# Substitutions in a minibinder against a bacterial HTH LysR-type domain-containing protein

The target was a bacterial HTH LysR-type domain-containing protein.

Target sequence: MHALRCFAVAAEESNLHRAAQRLLISQPPLSRLIKKLEERLGLTLFVRHTKGLTLTKDGARVLEIIRPLLRLQEKTFARLADLAQPVGNIIALGLTTAFEQGVFSGMEAHLRGRYGERLRVTRETSPRLARAVRRGGLDAALVALPLEAPGLALRPLPYAEPLQAVLPESWPEARHGSPPLRALSGKSLFWFRRESNPAFFDHMRGVFAHVGFAPTYLEEPAEYDVLLARIASGEGLGLLPVSFAAIQRKGLVFAPLAEAALLRVQLGLAVLPGREELADELTRELSAVNWPHQRAGADSLCPPLSTL

Starting binder sequence: SGLLRDLEEDMMEYTQEFLRRAIRLGFSARTVFTILLDFFSPEKAREFMRIFFRLRREWRRANGL

Predicted starting complex, target first:
Amino acid sequence: MHALRCFAVAAEESNLHRAAQRLLISQPPLSRLIKKLEERLGLTLFVRHTKGLTLTKDGARVLEIIRPLLRLQEKTFARLADLAQPVGNIIALGLTTAFEQGVFSGMEAHLRGRYGERLRVTRETSPRLARAVRRGGLDAALVALPLEAPGLALRPLPYAEPLQAVLPESWPEARHGSPPLRALSGKSLFWFRRESNPAFFDHMRGVFAHVGFAPTYLEEPAEYDVLLARIASGEGLGLLPVSFAAIQRKGLVFAPLAEAALLRVQLGLAVLPGREELADELTRELSAVNWPHQRAGADSLCPPLSTL
Amino acid sequence: SGLLRDLEEDMMEYTQEFLRRAIRLGFSARTVFTILLDFFSPEKAREFMRIFFRLRREWRRANGL
Repeated sequence: MHALRCFAVAAEESNLHRAAQRLLISQPPLSRLIKKLEERLGLTLFVRHTKGLTLTKDGARVLEIIRPLLRLQEKTFARLADLAQPVGNIIALGLTTAFEQGVFSGMEAHLRGRYGERLRVTRETSPRLARAVRRGGLDAALVALPLEAPGLALRPLPYAEPLQAVLPESWPEARHGSPPLRALSGKSLFWFRRESNPAFFDHMRGVFAHVGFAPTYLEEPAEYDVLLARIASGEGLGLLPVSFAAIQRKGLVFAPLAEAALLRVQLGLAVLPGREELADELTRELSAVNWPHQRAGADSLCPPLSTL
Repeated sequence: SGLLRDLEEDMMEYTQEFLRRAIRLGFSARTVFTILLDFFSPEKAREFMRIFFRLRREWRRANGL
């Protein structure tokens, strides 16, 4: 039993009893394992109280840094588990983390009904999904467009979301309904690094210039729950697809933007060239799905920068 | 095979993200190595520590430290 995985489960549950149940062990060995981990690290990770567990500041920082390693472990087990299945039966589908994941629930249920246990789902960033499709690790992926994906066939799907400003509730701008994005110039924007998604970064930089938006940039946390918490604390604003408003985090406001038609994230299907039968099949199945959000006020896909 | 290459690329990408976060948050080399030993063999953990020290020097130089 990996001590850091046990720590992460205890943090998610905020309760040793529930964490032990999830880990299929009793509570006393879990408590001892966490205590030994704290001794090894020289850090106190939890404060115990009558209502359960609370992460310390050090506990929250340790959790933030180890999440990539825990994700690697989970992904490796998933890949190895595939070796127990007949190769020709599995449909490996990637789902982009660019949208709030609840938007895929109806689609996943529909495809699960169609393909049963043959369907395997992986969640990653759109560029990582594209790389996995190109190298044969996935049969197809649902990705956010625009995306630089050499060697892949990309098909737009009939789903897109406007970006909204995610503002600290404490900011005066949070009280003004639909602020123009340019009015938020001079504020700090949590934004991803260009290396993470060059095509989307360059597209949005062109849109920002066009509308006169000139923020100070902060490096965006990798996890959305961390991002939303830091926005709620007043550190800066975010720009996120509207589906993330469903998370309902205290201390922040999702504000629609006057420029919404230029600030959209389009869903697409990525497959290898030559997989047209699979792409056609998936396109048909995905077109039958009732998506929970729809484009607000726009009739077109996200405009390419080449048309400016 | 393609599987082994994909696993190695994932390991490098995700572990380097861990290292970058640990540097930004000011974790010591000892703490980073202790964490790596929970996920990797000692040989692999030492390999990542060489990457950690390189990334930390670059970060410190970029931040005037």

Every structure and binding effect described here was predicted by computation, not measured.

## 1. Candidate Q16E

Substitution Q16E was predicted to outperform the starting design and was carried forward. Neither glutamine nor glutamate at this site in the binder's first helix held a steady target contact. Binder Ala22 newly touched target Ile65, but the contacts offered no clear explanation.

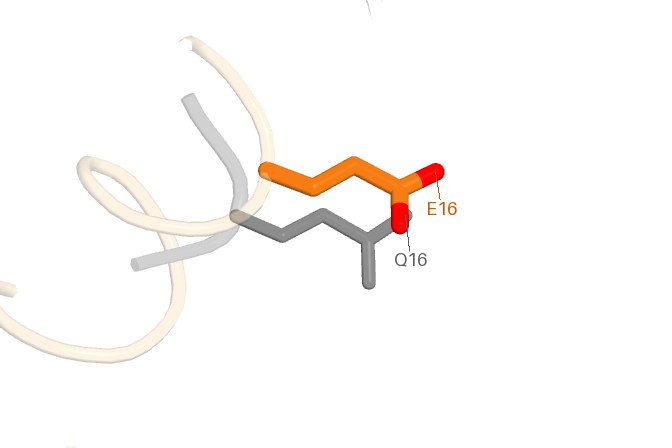
Q16E, with the old side chain gray and the new one orange; target residues, blue in close-ups, are too distant to appear here. In every panel, a dashed line is a polar contact in that particular model; only those that persist from model to model count as bonds in the text.

## 2. Candidate Y14R

Y14R was flagged for a large predicted affinity loss and dropped. In the first helix, binder Tyr14 had rested against target Pro68, Arg71, Leu72, Lys75 and Arg128 and hydrogen-bonded to Glu124. Arginine kept only the first three packing contacts and brought positive charge near target Arg71 and Lys75. Poorer packing and repulsion probably both contributed.

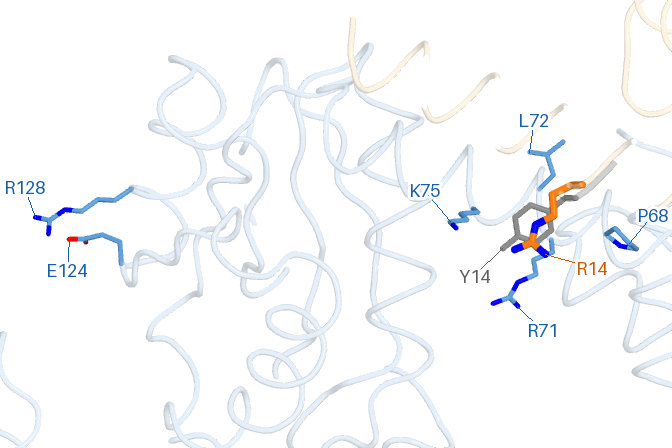
Y14R with target Pro68, Arg71, Leu72, Lys75, Glu124 and Arg128.

## 3. Candidate M11E

With M11E, the binder was predicted to bind better, and the substitution was kept. Methionine and glutamate at this first-helix position both lay against target Leu72. A negative charge may have suited the target's nearby basic residues, although no new salt bridge appeared.

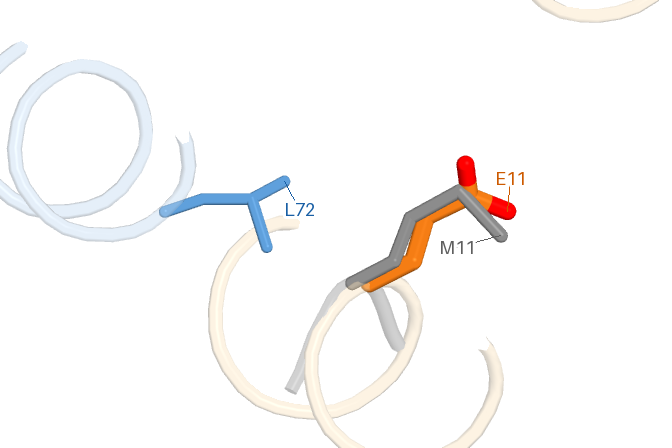
M11E with target Leu72.

## 4. Candidate Y14K

The sequence containing Y14K was modelled as binding much more loosely and was discarded. Lysine formed a salt bridge with target Glu124, but retained only Pro68 and Leu72 of the tyrosine's packing partners and sat near the positive Lys75 and Arg128. As with arginine, a flexible cation seemed a poor replacement for a broad ring.

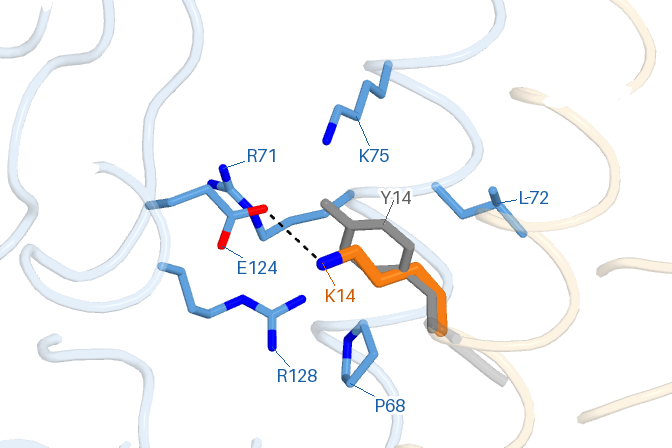
Y14K with target Pro68, Arg71, Leu72, Lys75, Glu124 and Arg128.

## 5. Candidate E11F

E11F was a large predicted impairment, so binder Glu11 stayed. Phenylalanine touched target Leu72, just as methionine and glutamate had, so the contacts did not explain the result. The bulky ring may have fitted poorly, and any benefit of the negative charge was gone.

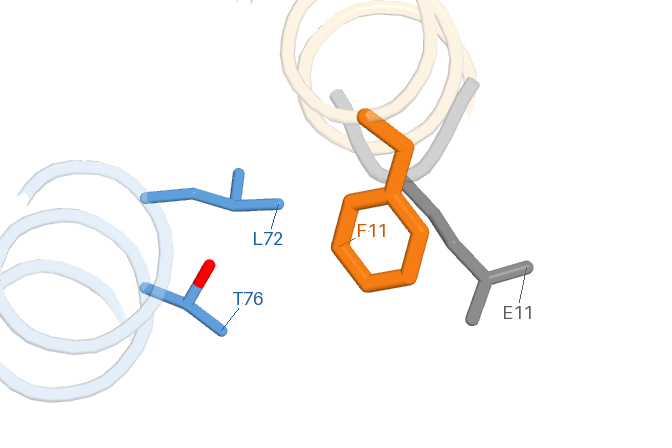
E11F with target Leu72 and Thr76.

## 6. Candidate E17Q

E17Q was predicted to be indistinguishable from the best design so far and was not adopted. Both side chains leaned from the first helix onto target Pro68, suggesting that this contact did not need a charge.

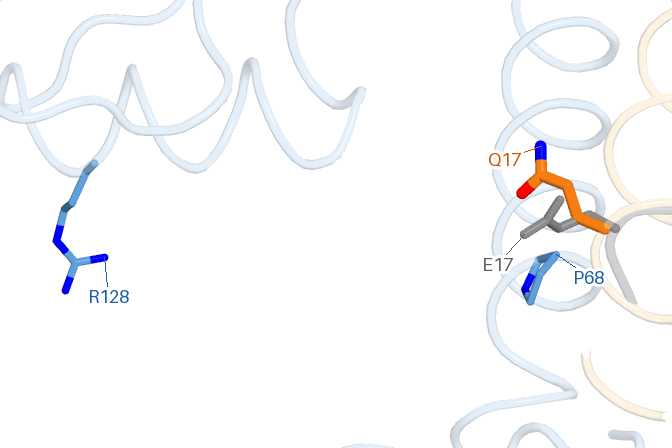
E17Q with target Pro68 and Arg128.

## 7. Candidate R21E

Substitution R21E roughly matched the best design so far in the predictions and was not kept. Binder Arg21, in the first helix, had hydrogen-bonded to the backbone of target Glu64, touched Ile65 and Pro68, and paired with Glu223 while lying near the like-charged Arg71. Glutamate kept Ile65 and paired with target Arg193, but approached the acidic Glu64 and Glu219. In such mixed surroundings, either charge apparently brought offsetting effects.

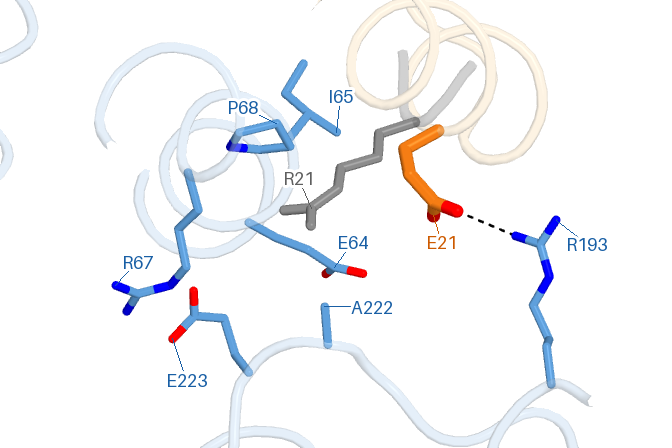
R21E with target Glu64, Ile65, Arg67, Pro68, Arg193, Ala222 and Glu223.

## 8. Candidate L7K/E9T/F39L

L7K/E9T/F39L was flagged for a large predicted affinity loss and set aside. In the binder's first helix, Lys7 lost leucine's contact with target Thr76 and only grazed Arg79, while Thr9 hydrogen-bonded to Arg135, which glutamate had merely brushed. In the second helix, Leu39 kept target His2, Leu4 and Leu69 but lost phenylalanine's reach to Leu70 and Gln73. Reduced hydrophobic packing was a plausible cause, though no substitution was isolated.

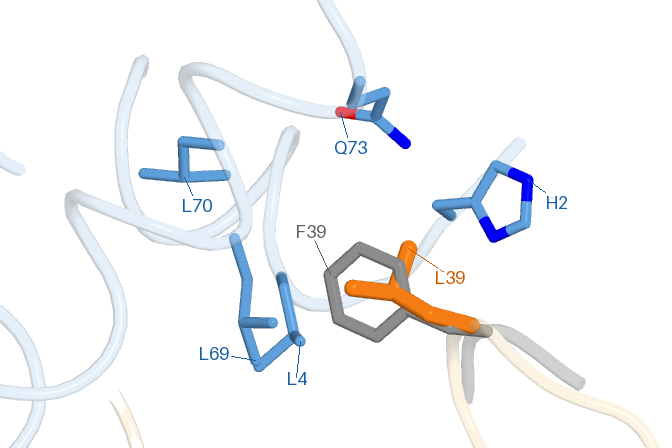
F39L with target His2, Leu4, Leu69, Leu70 and Gln73.

## 9. Candidate R24N/T31V/D38F

With R24N/T31V/D38F, the binder was expected to bind better, and all three substitutions were carried forward. In the binder's second helix, Phe38 gave up aspartate's salt bridge to target Arg40 and hydrogen bond to the Leu4 backbone. It instead spread over Ala3, Leu4, Leu37 and Arg40, keeping the backbone hydrogen bond to His2.

Binder Val31 lightly touched target Leu43 as well as threonine's partner, Leu41. In the first helix, Asn24 shed both arginine's salt bridge to target Glu219 and its like-charge approach to Arg193. Better coverage of a nonpolar patch may have helped, but the credit belonged to the set.

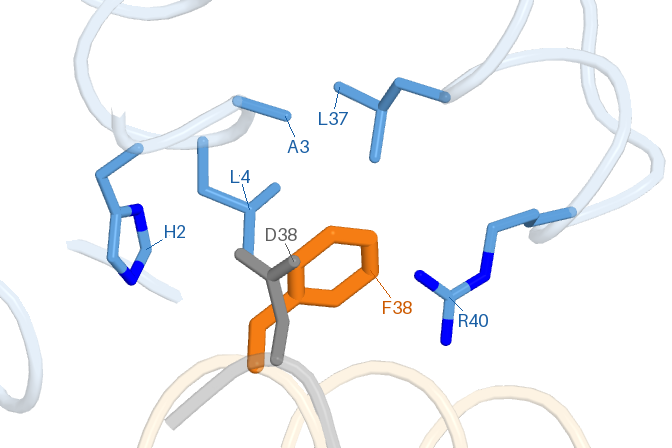
D38F with target His2, Ala3, Leu4, Leu37 and Arg40.

## 10. Candidate F18L

The sequence containing F18L was predicted to bind much more loosely and was dropped. From the first helix, binder Phe18 had covered target Ile65 and Leu69. Leucine touched Pro68 and Leu69 but lost Ile65, and binder Asp10 lost its salt bridge to target Lys75. The smaller side chain probably filled this hydrophobic site less well.

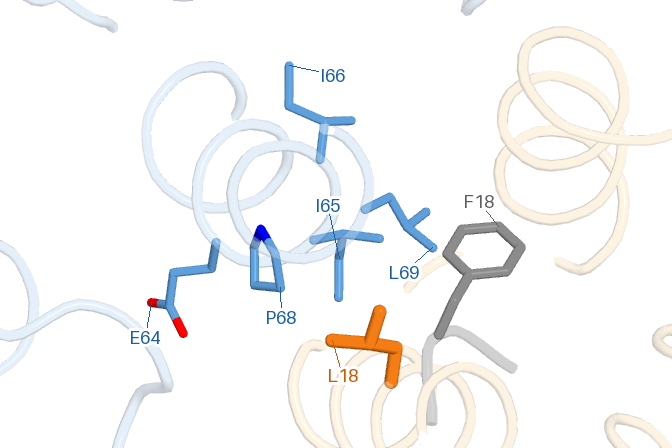
F18L with target Glu64, Ile65, Ile66, Pro68 and Leu69.

## 11. Candidate L7N/E9G/F38L

L7N/E9G/F38L was a predicted impairment and was not kept. Binder Asn7 hydrogen-bonded to target Arg79 but lost Thr76. Binder Gly9 removed a salt bridge to target Arg135 present in the best design so far, and glycine also tends to destabilize helices. Binder Leu38 kept the backbone bond to target His2 but packed only against Leu4. Any of these changes could have contributed.

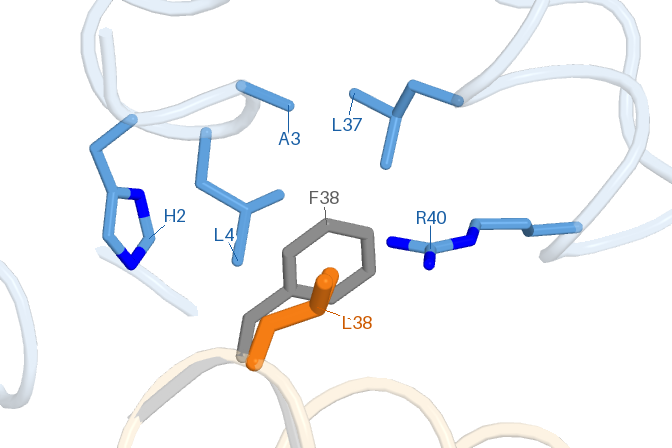
F38L with target His2, Ala3, Leu4, Leu37 and Arg40.

## 12. Candidate R21A

R21A was computed to bind about as tightly as the best design so far, so binder Arg21 remained. Alanine still touched target Ile65 but lost Pro68 and the contacts with Glu64, including the hydrogen bond. Together with R21E, this suggested that the arginine added little overall.

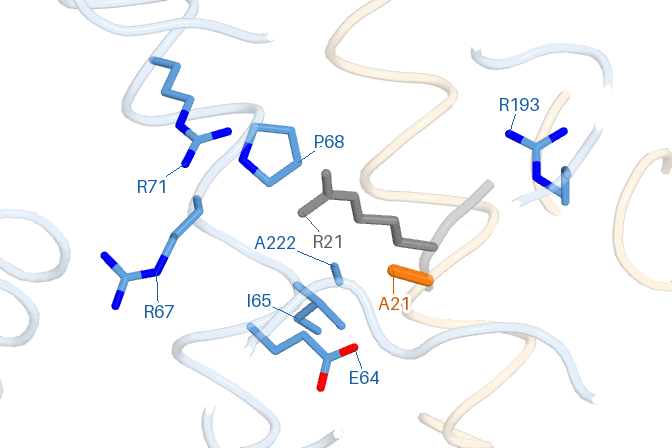
R21A with target Glu64, Ile65, Arg67, Pro68, Arg71, Arg193 and Ala222.

## 13. Candidate E9P

Substitution E9P underperformed the best design so far in the predictions and was discarded. Proline only skimmed target Arg135, where glutamate had formed a salt bridge. Lacking a backbone amide hydrogen, it may also have disturbed the binder's first helix.

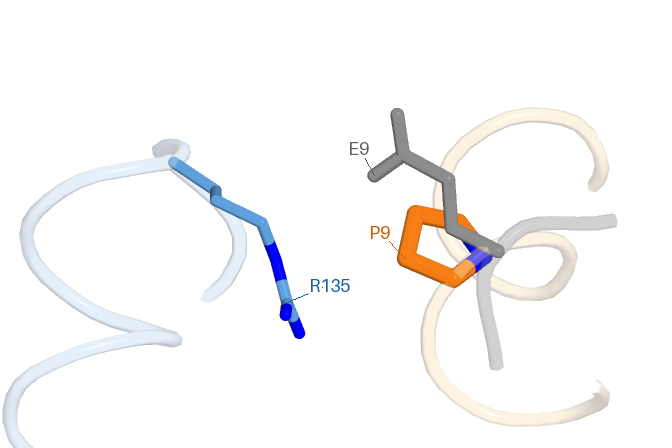
E9P with target Arg135.

## 14. Candidate F18V

F18V was flagged for a predicted affinity loss and was not adopted. Valine kept target Ile65 and Leu69 and added Pro68, while binder Thr15 lost Leu69. Neither aliphatic replacement matched phenylalanine, suggesting that the ring's size and shape mattered. Valine's retained Ile65 contact may explain why it cost less than leucine.

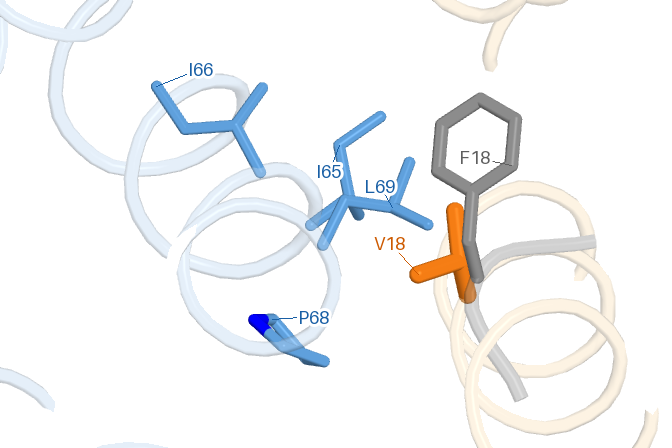
F18V with target Ile65, Ile66, Pro68 and Leu69.

## 15. Candidate L25Q

With L25Q, the binder was predicted to bind about equally well, and leucine was retained. Late in the first helix, binder Leu25 had rested against target Arg61 and Glu64. Glutamine hydrogen-bonded to both and touched Ile65, while binder Ala22 and Ile35 lost their Ile65 contacts. The new polar bonds may simply have balanced the lost packing.

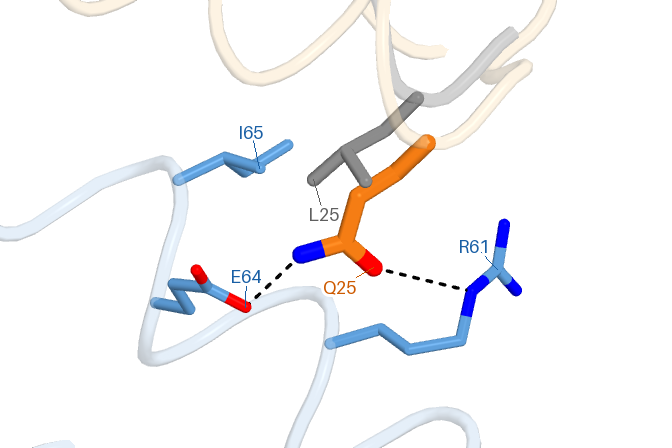
L25Q with target Arg61, Glu64 and Ile65.

## 16. Candidate F27L

The sequence containing F27L was modelled as binding much more loosely and was dropped. From the loop between the binder's first two helices, Phe27 had reached target Arg61, Val62 and Ile65. Leucine reached only Ile65, probably leaving this patch underfilled.

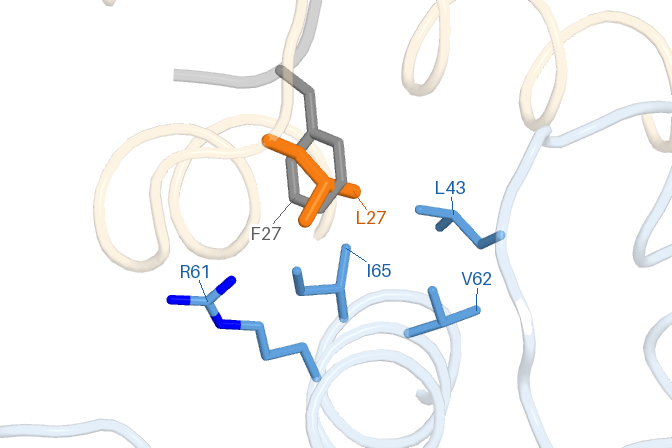
F27L with target Leu43, Arg61, Val62 and Ile65.

## The overall best design

The best design was candidate 9, carrying M11E/Q16E/R24N/T31V/D38F. It was predicted to bind far better than the starting design, with a confidently modelled interface.

Final binder sequence: SGLLRDLEEDEMEYTEEFLRRAINLGFSARVVFTILLFFFSPEKAREFMRIFFRLRREWRRANGL

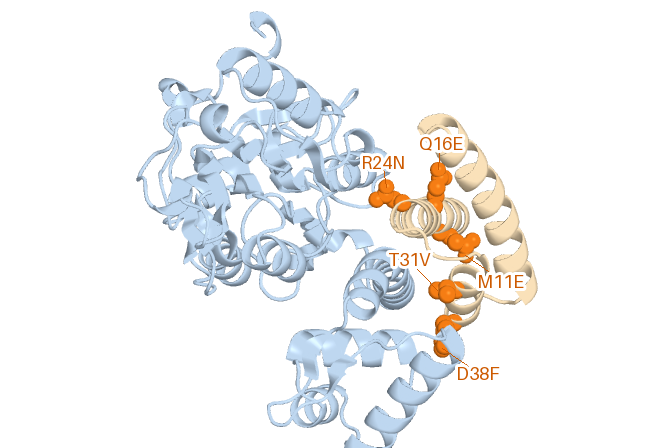
The final complex, with the target pale blue, the binder pale orange and side chains that differ from the start as orange spheres.

## What this target wants from a binder

The predictions favored aromatic side chains along the target helix running from Arg61 to Lys75. The clearest cases were binder Tyr14 near target Pro68, Leu72 and Glu124, binder Phe18 on target Ile65 and Leu69, and binder Phe27 on target Arg61, Val62 and Ile65. Binder Phe38 and Phe39 around target Leu4, and binder Leu7 on target Thr76, also looked useful, but were changed only in combinations.

Acidic residues suited the binder's first helix. Glutamate was favored at positions 11 and 16, for reasons the contacts left open, and binder Asp6, Glu9, Asp10 and Glu13 formed modelled salt bridges with the target's basic residues. Binder positions 17, 21 and 25 tolerated the replacements tried, without predicted gain.

The predictions argued against positive charge at binder position 14, phenylalanine at 11, proline at 9, and smaller aliphatic side chains in place of the rings at 18 and 27.